A glutamate projecting from a helix, with a second glutamate beside it and a hydrophobic strip beginning one turn further on, marks this site on a PspA/IM30 family protein from Parabacteroides distasonis. The binder is a nanobody, and each chain is numbered sequentially as shown. All complexes described here are models, and every outcome is predicted from them rather than measured.

Target sequence: MKKILSILRGKKQTERLSELRSQEIMRALDSALNNVEEQKVLADIRYHEEINNLGDDGVNYKSKINQLIEYKETIINADNTIQAINEIKKDLDSEVEDINP

Starting nanobody: QVQLVETGGGLVQAGGSLRLSCAASGNISGIIIMGWFRQAPGKQRELVAAILSSGSEYYADSVKGRFTISRDNTKGSVYLQMNSLKPEDTAVYYCAAYQRIRGGGFKSYWGRGTQVTVSS

Modelled complex:
């Protein structure tokens, strides 16, 4: 009886450690997602600000266009990263739910 | 819905200081950026300063070193300390917040604005 209870306790602790590891990974992914979303929103704000400034007389259009391209590239890369993070989270949630009926 | 209320604008002499306050209320969870825009007569609205949920700060080049943004996380309030004010800082200052929405994307909220006038 005591030996069986010891084995069951060991298995339960291992499952808890696996759950803690998954929670840690999910928190790290959520932190990365938040950081990418912050940078995306800031780049989008600045992109639209620069669009409005294209109408100013005497503006160096080549420099402004280069800046717009950099902001747009930042937004596109952020969207790709957000999609990748969300796909990883979805795969991890599916594995956790399948294990814990 | 988020409601933003600005206070602290007014008339000040060049070289002076003002502190703007923005109180946020309503469902403020998920706000990722809060900041200040300004618009002078006949000009487009421009981003002045922003504070990100991470605590990172952004400043326009024209105000760097003179303006400081800060946030009281417990009250959801955002402040803009404006020092060494110049006549070109004269504008209506708007508080803005960007909130994450369900299904992705963001929604922006804007205050009514507060006038800042800097005389020489």
């Amino acid at each position: 009886m005591k030996k069986i209870l010891s084995i069951l306790r060991g298995k339960k602790q291992t499952e808890r450690l696996s759950e803690l590891r998954s929670q840690e990974i999910m928190r790290a992914l959520d932190s990365a997602l938040n950081n990418v979303e912050e940078q995306k929103v800031l780049a989008d704000i600045r992109y639209h600000e620069e669009i409005n400034n294209l109408g100013d007389d005497g503006v160096n259009y080549k420099s402004k266009i280069n800046q717009l391209i950099e902001y747009k590239e930042t937004i596109i890369n952020a969207d790709n990263t957000i999609q990748a993070i969300n796909e990883i989270k979805k795969d991890l949630d599916s594995e956790v739910e399948d294990i814990n009926p | 819905q988020v409601q933003l209320v600005e206070t602290g604008g007014g008339l000040v002499q060049a070289g002076g200081s003002l502190r703007l306050s923005c109180a946020a209320s309503g469902n403020i969870s998920g706000i990722i950026i809060m900041g200040w825009f300004r618009q002078a007569p006949g000009k487009q609205r421009e981003l002045v300063a922003a504070i990100l949920s991470s605590g990172s700060e952004y400043y326009a080049d024209s105000v760097k070193g003179r303006f400081t943004i800060s946030r009281d996380n417990t009250k959801g309030s955002v402040y803009l300390q404006m020092n060494s004010l110049k006549p070109e800082d004269t504008a209506v200052y708007y508080c803005a917040a960007y909130q994450r929405i369900r299904g992705g994307g963001f929604k922006s909220y804007w205050g009514r604005g507060t006038q800042v006038t800097v005389s020489s």

That glutamate, target E37, initially meets binder I32, R100 and F106, while target E38 accepts hydrogen bonds from S53 and S54 in CDR2. The strip, target V41, L42 and I45, is covered by binder I33, F37, L47, Y58, Y98 and F106. Each variant is made from and compared with the best design so far, called the reference.

## Variant 1

The predicted effect of I32K+I33L+R100N is positive, and this becomes the reference. In CDR1, I32 lay against target E37 and E38, whereas K32 offers a complementary charge, forming a salt bridge to E37 and a hydrogen bond to target N34. Binder L33 keeps target V41 and L42 and adds I45. In CDR3, N100 hydrogen-bonds to E37 but lacks the arginine's salt bridge and bond to N34. The CDR1 gains plausibly outweigh that loss.

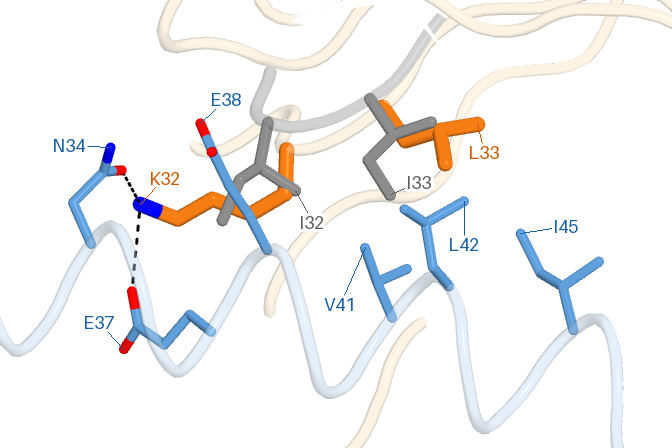
I32K and I33L, with old side chains in gray and new in orange, beside target N34, E37, E38, V41, L42 and I45 in blue. The close-ups each come from a single predicted structure, whose polar contacts are dashed; a bond that most other predictions lack is treated as absent in the text.

## Variant 2

Y58M+Y98M+F106G is computed to be strongly unfavorable. In the reference, Y58 of CDR2 covers target L42 and R46, while in CDR3 Y98 covers target V41 and I45, and F106 target K40 and V41. The variant cannot be placed reliably, perhaps because flexible methionines and a glycine cannot replace these broad aromatic surfaces.

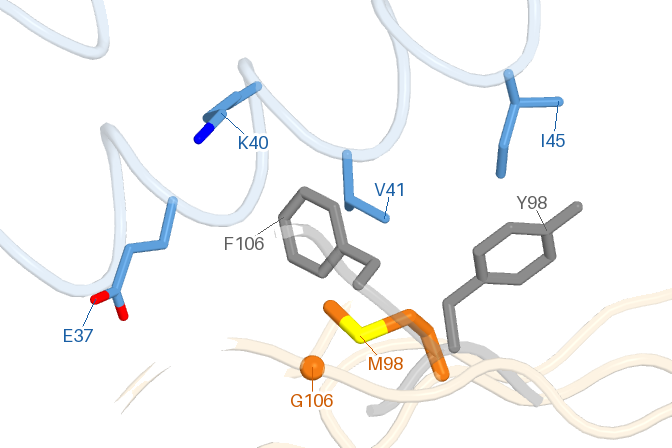
Y98M and F106G laid onto the reference pose, with target E37, K40, V41 and I45.

## Variant 3

With S53Y+Y58D+Y98E, the nanobody is expected to be a much weaker binder. No dependable complex emerges. Acids replacing the tyrosines would put charge against the hydrophobic strip, and Y53 removes the small hydroxyl side chain that bonded to target N34 and E38.

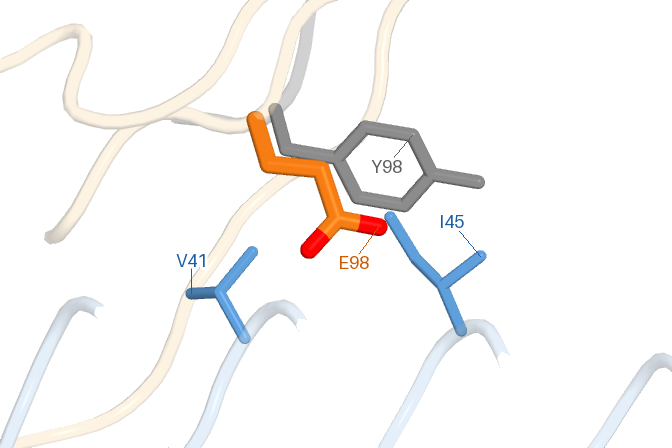
Y98E beside target V41 and I45.

## Variant 4

L33K+L52Y+Y58F has a negative predicted effect. The nanobody adopts a different pose. Binder L33 sat on the strip, but K33 pairs with target E37 and N34. Position 52 leaves target E38 and L42 for target L33, N34 and E37, and position 58 leaves target L42 and R46 for D30, S31 and N34. Lysine's preference for an acidic partner over a nonpolar surface may contribute to the move.

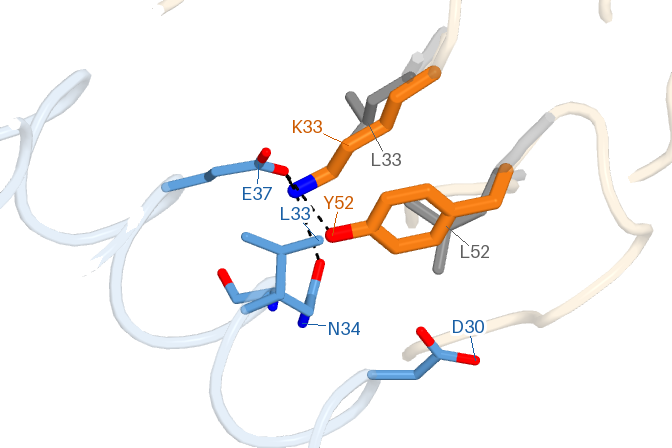
L52Y and L33K with target D30, L33, N34 and E37, the old binder laid onto the new pose.

## Variant 5

For S54D+Y98W+N100Y the predicted effect is strongly negative, and the binding geometry is uncertain. D54 would bring a like charge to target E38, where serine donated a hydrogen bond. Tryptophan may be too large for the place Y98 fills on the strip, and tyrosine may not reproduce the bond from N100 to target E37.

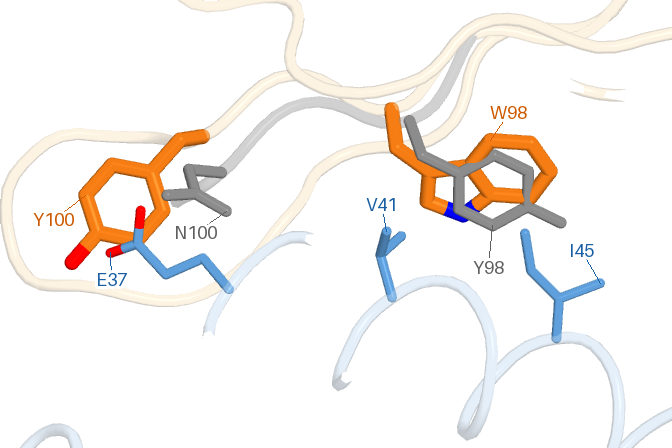
Y98W and N100Y superimposed on the reference pose, near target E37, V41 and I45.

## Variant 6

S54F+Y58L+Y98E+G105L is expected to give a far weaker binder. Without a trustworthy pose, only the old contacts offer clues. The serine hydroxyl that bonded to target E38 is gone, as are both tyrosine rings on the strip. Binder G105 only grazed target K40, so its part is unclear.

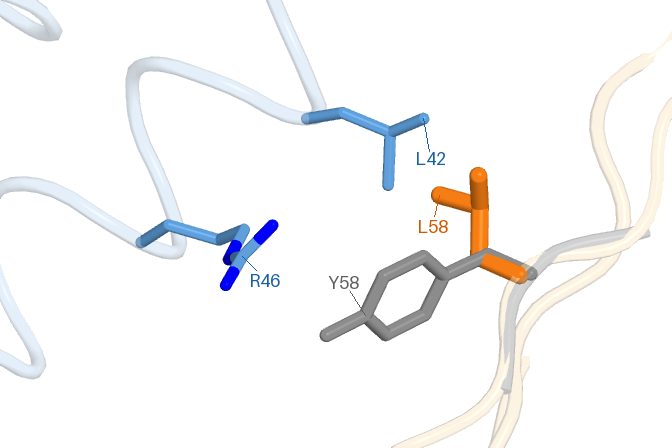
Y58L placed in the reference pose, with target L42 and R46.

## Variant 7

The combination S54E+Y58P+F106L is computed to be highly unfavorable and yields no settled complex. Binder E54 would probably repel target E38. Proline removes the ring lying on target L42 and R46 and may distort the CDR2 strand, while leucine offers target K40 and V41 less surface than F106 did.

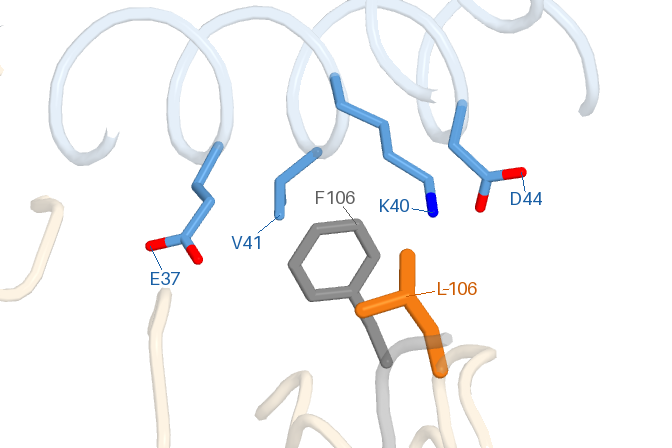
F106L with target E37, K40, V41 and D44.

## Variant 8

S53G+N100R+G103P is computed to be favorable, and all three mutations are carried forward. G53 gives up the serine's side-chain bonds to target N34 and E38 but keeps its backbone bond to E38. R100 restores a salt bridge to target E37, and P103 lightly brushes target E37, I82 and N86, where glycine had no lasting contact.

Target E37 also gains a backbone bond from binder G104 and packing from F106, while K32 loses its packing but stays paired. Fuller engagement of E37, perhaps helped by a stiffer CDR3, is a reasonable explanation.

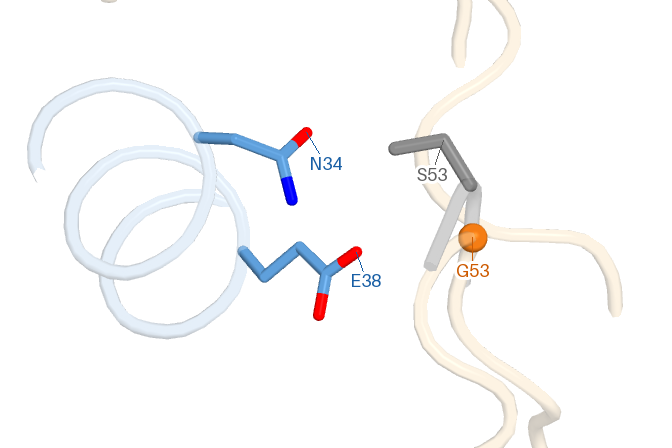
S53G next to target N34 and E38.

## Variant 9

A much weaker binder is expected from G53F+G104K+F106L. Its placement is unresolved. Both glycines bonded through their backbones, G53 to target E38 and G104 to target E37 and K40, and large side chains may prevent so close an approach. F106L also removes the ring from target E37 and V41.

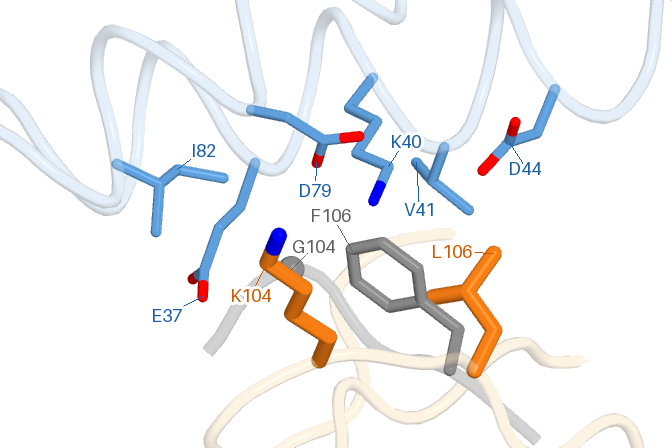
F106L and G104K laid onto the reference pose, with target residues including E37, K40, V41 and I82.

## Variant 10

The predicted effect of L33R+Y58D+Y98W is strongly negative, with no reliable pose. Arginine would put a charge where binder L33 spanned the strip, next to an enlarged ring at position 98. D58 could in principle pair with target R46, but would lack the tyrosine's packing against R46 and L42.

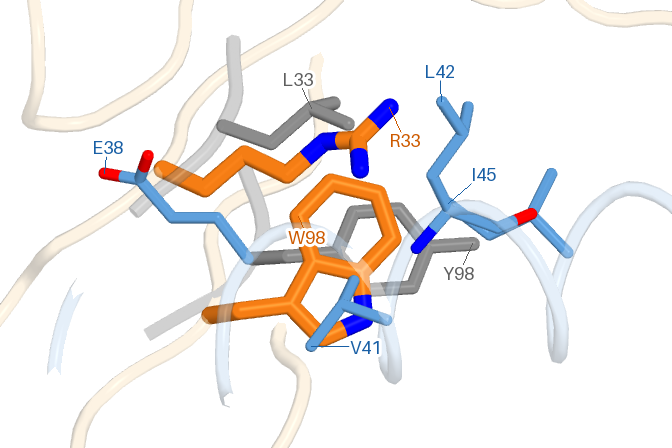
L33R and Y98W with target E38, V41, L42 and I45.

## Variant 11

K32H+L52Y+Y98I+G104W is computed to be very unfavorable. The model finds no convincing arrangement. A mostly neutral histidine is unlikely to keep the salt bridge from K32 to target E37, and isoleucine may not reach the strip as Y98 did. Larger rings could also crowd target E38 at binder position 52, and target E37 and K40 at position 104.

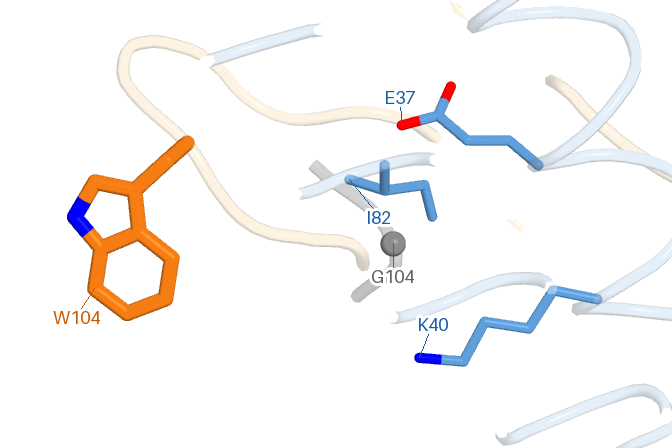
G104W overlaid on the reference pose, among target E37, K40 and I82.

## Variant 12

G53P+S54Y+F106H is expected to be a far weaker binder. The nanobody moves to another surface, with P53 on target A84 and I88, Y54 on target E87 and H106 on target L92. Proline has no backbone NH to donate, so disrupted bonding to target E38, together with a more polar ring facing target V41, may explain the departure.

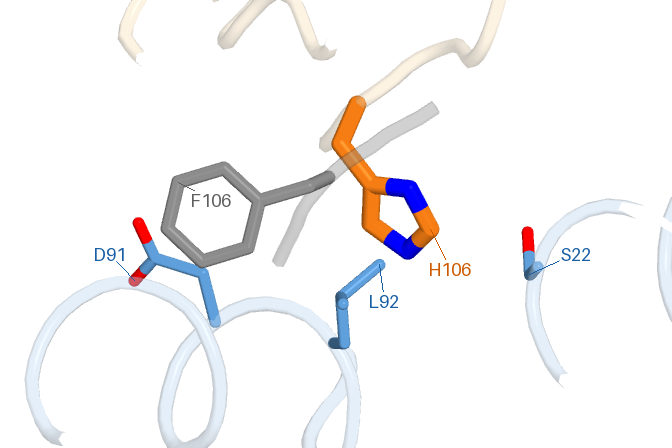
F106H with target S22, D91 and L92, the old binder superimposed on the new pose.

## Variant 13

K32Y+G53R+Y98W+P103W has a large negative predicted effect, and no pose can be trusted. Y32 cannot form the lysine's salt bridge to target E37. The other mutations add bulk where G53 approached target E38, Y98 rested on the strip and P103 skimmed the target, so crowding is possible.

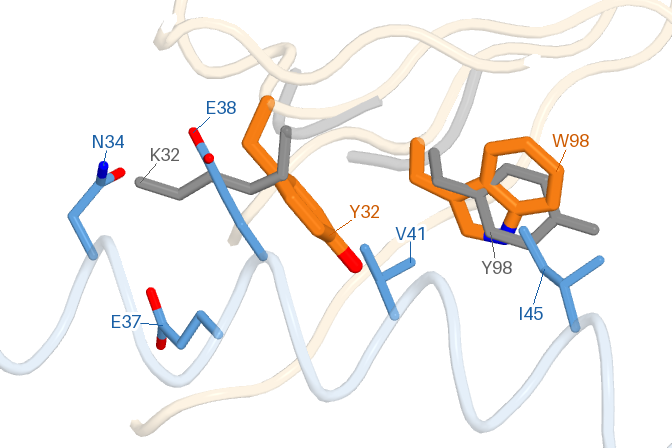
K32Y and Y98W set in the reference pose, with target N34, E37, E38, V41 and I45.

## Variant 14

I28L+S56G+R102I+G105T is expected to be a stronger binder and becomes the reference. Binder positions 28, 56 and 105 have no persistent target contact before or after, and position 102 only grazes target E37 as either residue. The contacts do not explain the gain, although an effect on loop conformation is conceivable.

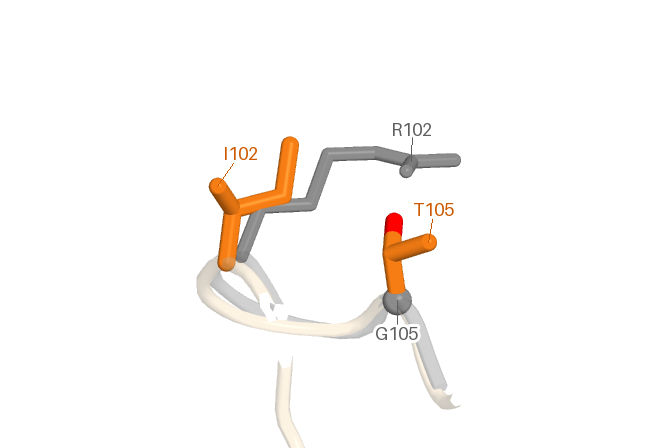
R102I and G105T, with no target residue near enough to draw.

## Variant 15

Y58R+Y98R+R100N+F106L is computed to be strongly unfavorable, leaving the complex ill defined. The aromatic cover on the strip is replaced largely by charge, and R58 would face a like charge in target R46. The salt bridge from binder R100 to target E37 also goes, though variant 1 accommodated that loss.

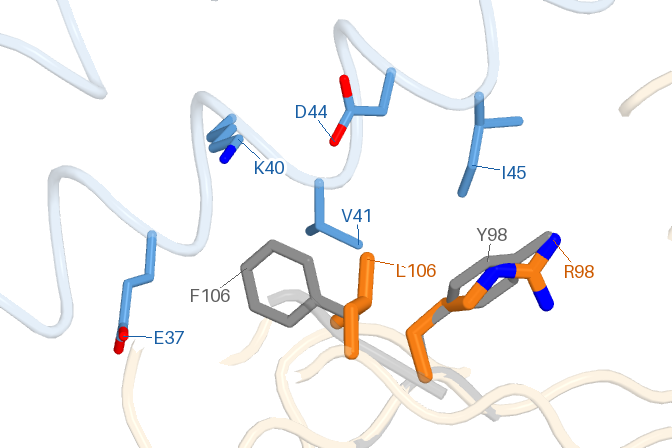
F106L and Y98R laid onto the reference pose, with target E37, K40, V41, D44 and I45.

## Variant 16

For K32Q+Y58R+R100K, the predicted effect is strongly negative. Q32 bonds to target N34 and lies against E37 and E38, but forms no salt bridge. R58 still touches target L42 yet loses the tyrosine's packing and hydrogen bond with target R46. Elsewhere, binder L52 gains target L42 and F106 loses target K40. Since K100 preserves the arginine's contacts with E37, positions 32 and 58 are the likelier causes.

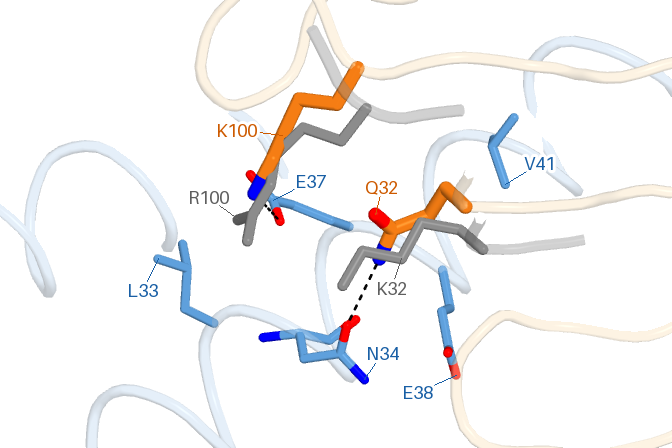
K32Q and R100K with target L33, N34, E37, E38 and V41.

## Variant 17

G30N+Q99K+K107R is computed to be roughly neutral, and the reference is retained. None of these CDR1 and CDR3 positions holds a stable contact with the target in either design, which is consistent with the lack of effect.

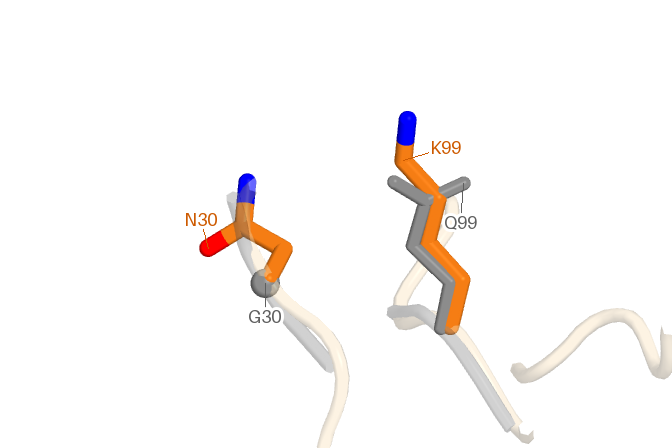
G30N and Q99K, with no target residue within drawing range.

## Variant 18

With G53M+R100N+G104H, a much weaker binder is expected. No credible pose is found. N100 gives up the salt bridge to target E37, and side chains at binder positions 53 and 104 may obstruct the backbone bonds to target E38, E37 and K40.

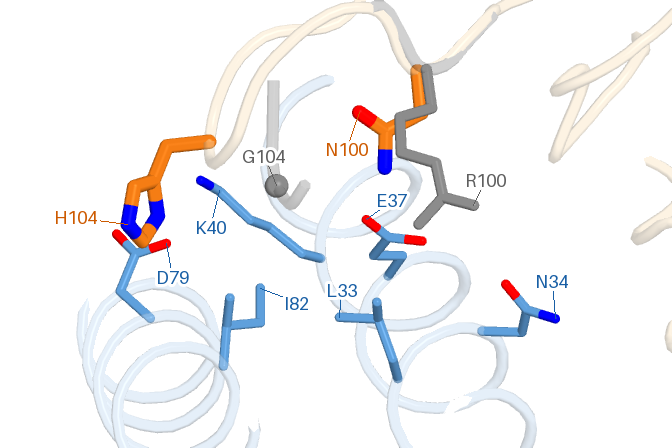
G104H and R100N in the reference pose, with target residues including N34, E37, K40 and I82.

## What the target wants

The best design is variant 14, which differs from the start by I28L+I32K+I33L+S53G+S56G+R102I+G103P+G105T. It is expected to be a much stronger binder than the starting nanobody, with moderate confidence in the modeled interface.

Final nanobody: QVQLVETGGGLVQAGGSLRLSCAASGNLSGIKLMGWFRQAPGKQRELVAAILGSGGEYYADSVKGRFTISRDNTKGSVYLQMNSLKPEDTAVYYCAAYQRIIPGTFKSYWGRGTQVTVSS

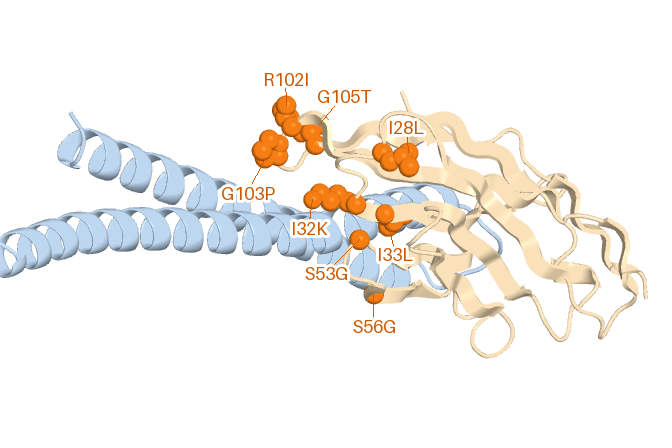
The whole final complex, with the target in pale blue, the binder in pale orange and side chains that differ from the start as orange spheres.

Because mutations always came in groups, preferences at single positions are inferences. Around target E37, the predictions favor positive side chains at binder positions 32 and 100, with glycine at 104 presenting its backbone. At target E38 they favor small residues that donate hydrogen bonds, G53 and S54, with binder L52 packed alongside. Over target V41, L42 and I45 they favor an uncharged cover of binder L33, Y58, Y98 and F106, with Y58 also bonding to target R46. Framework F37 and L47 complete that cover but were not varied.

The predictions disfavor charges facing the strip, acids opposite target E38, bulky residues at binder positions 53, 54 and 104, and replacement of Y58, Y98 or F106, even by other aromatics. They leave the most freedom at loop positions with little or no target contact.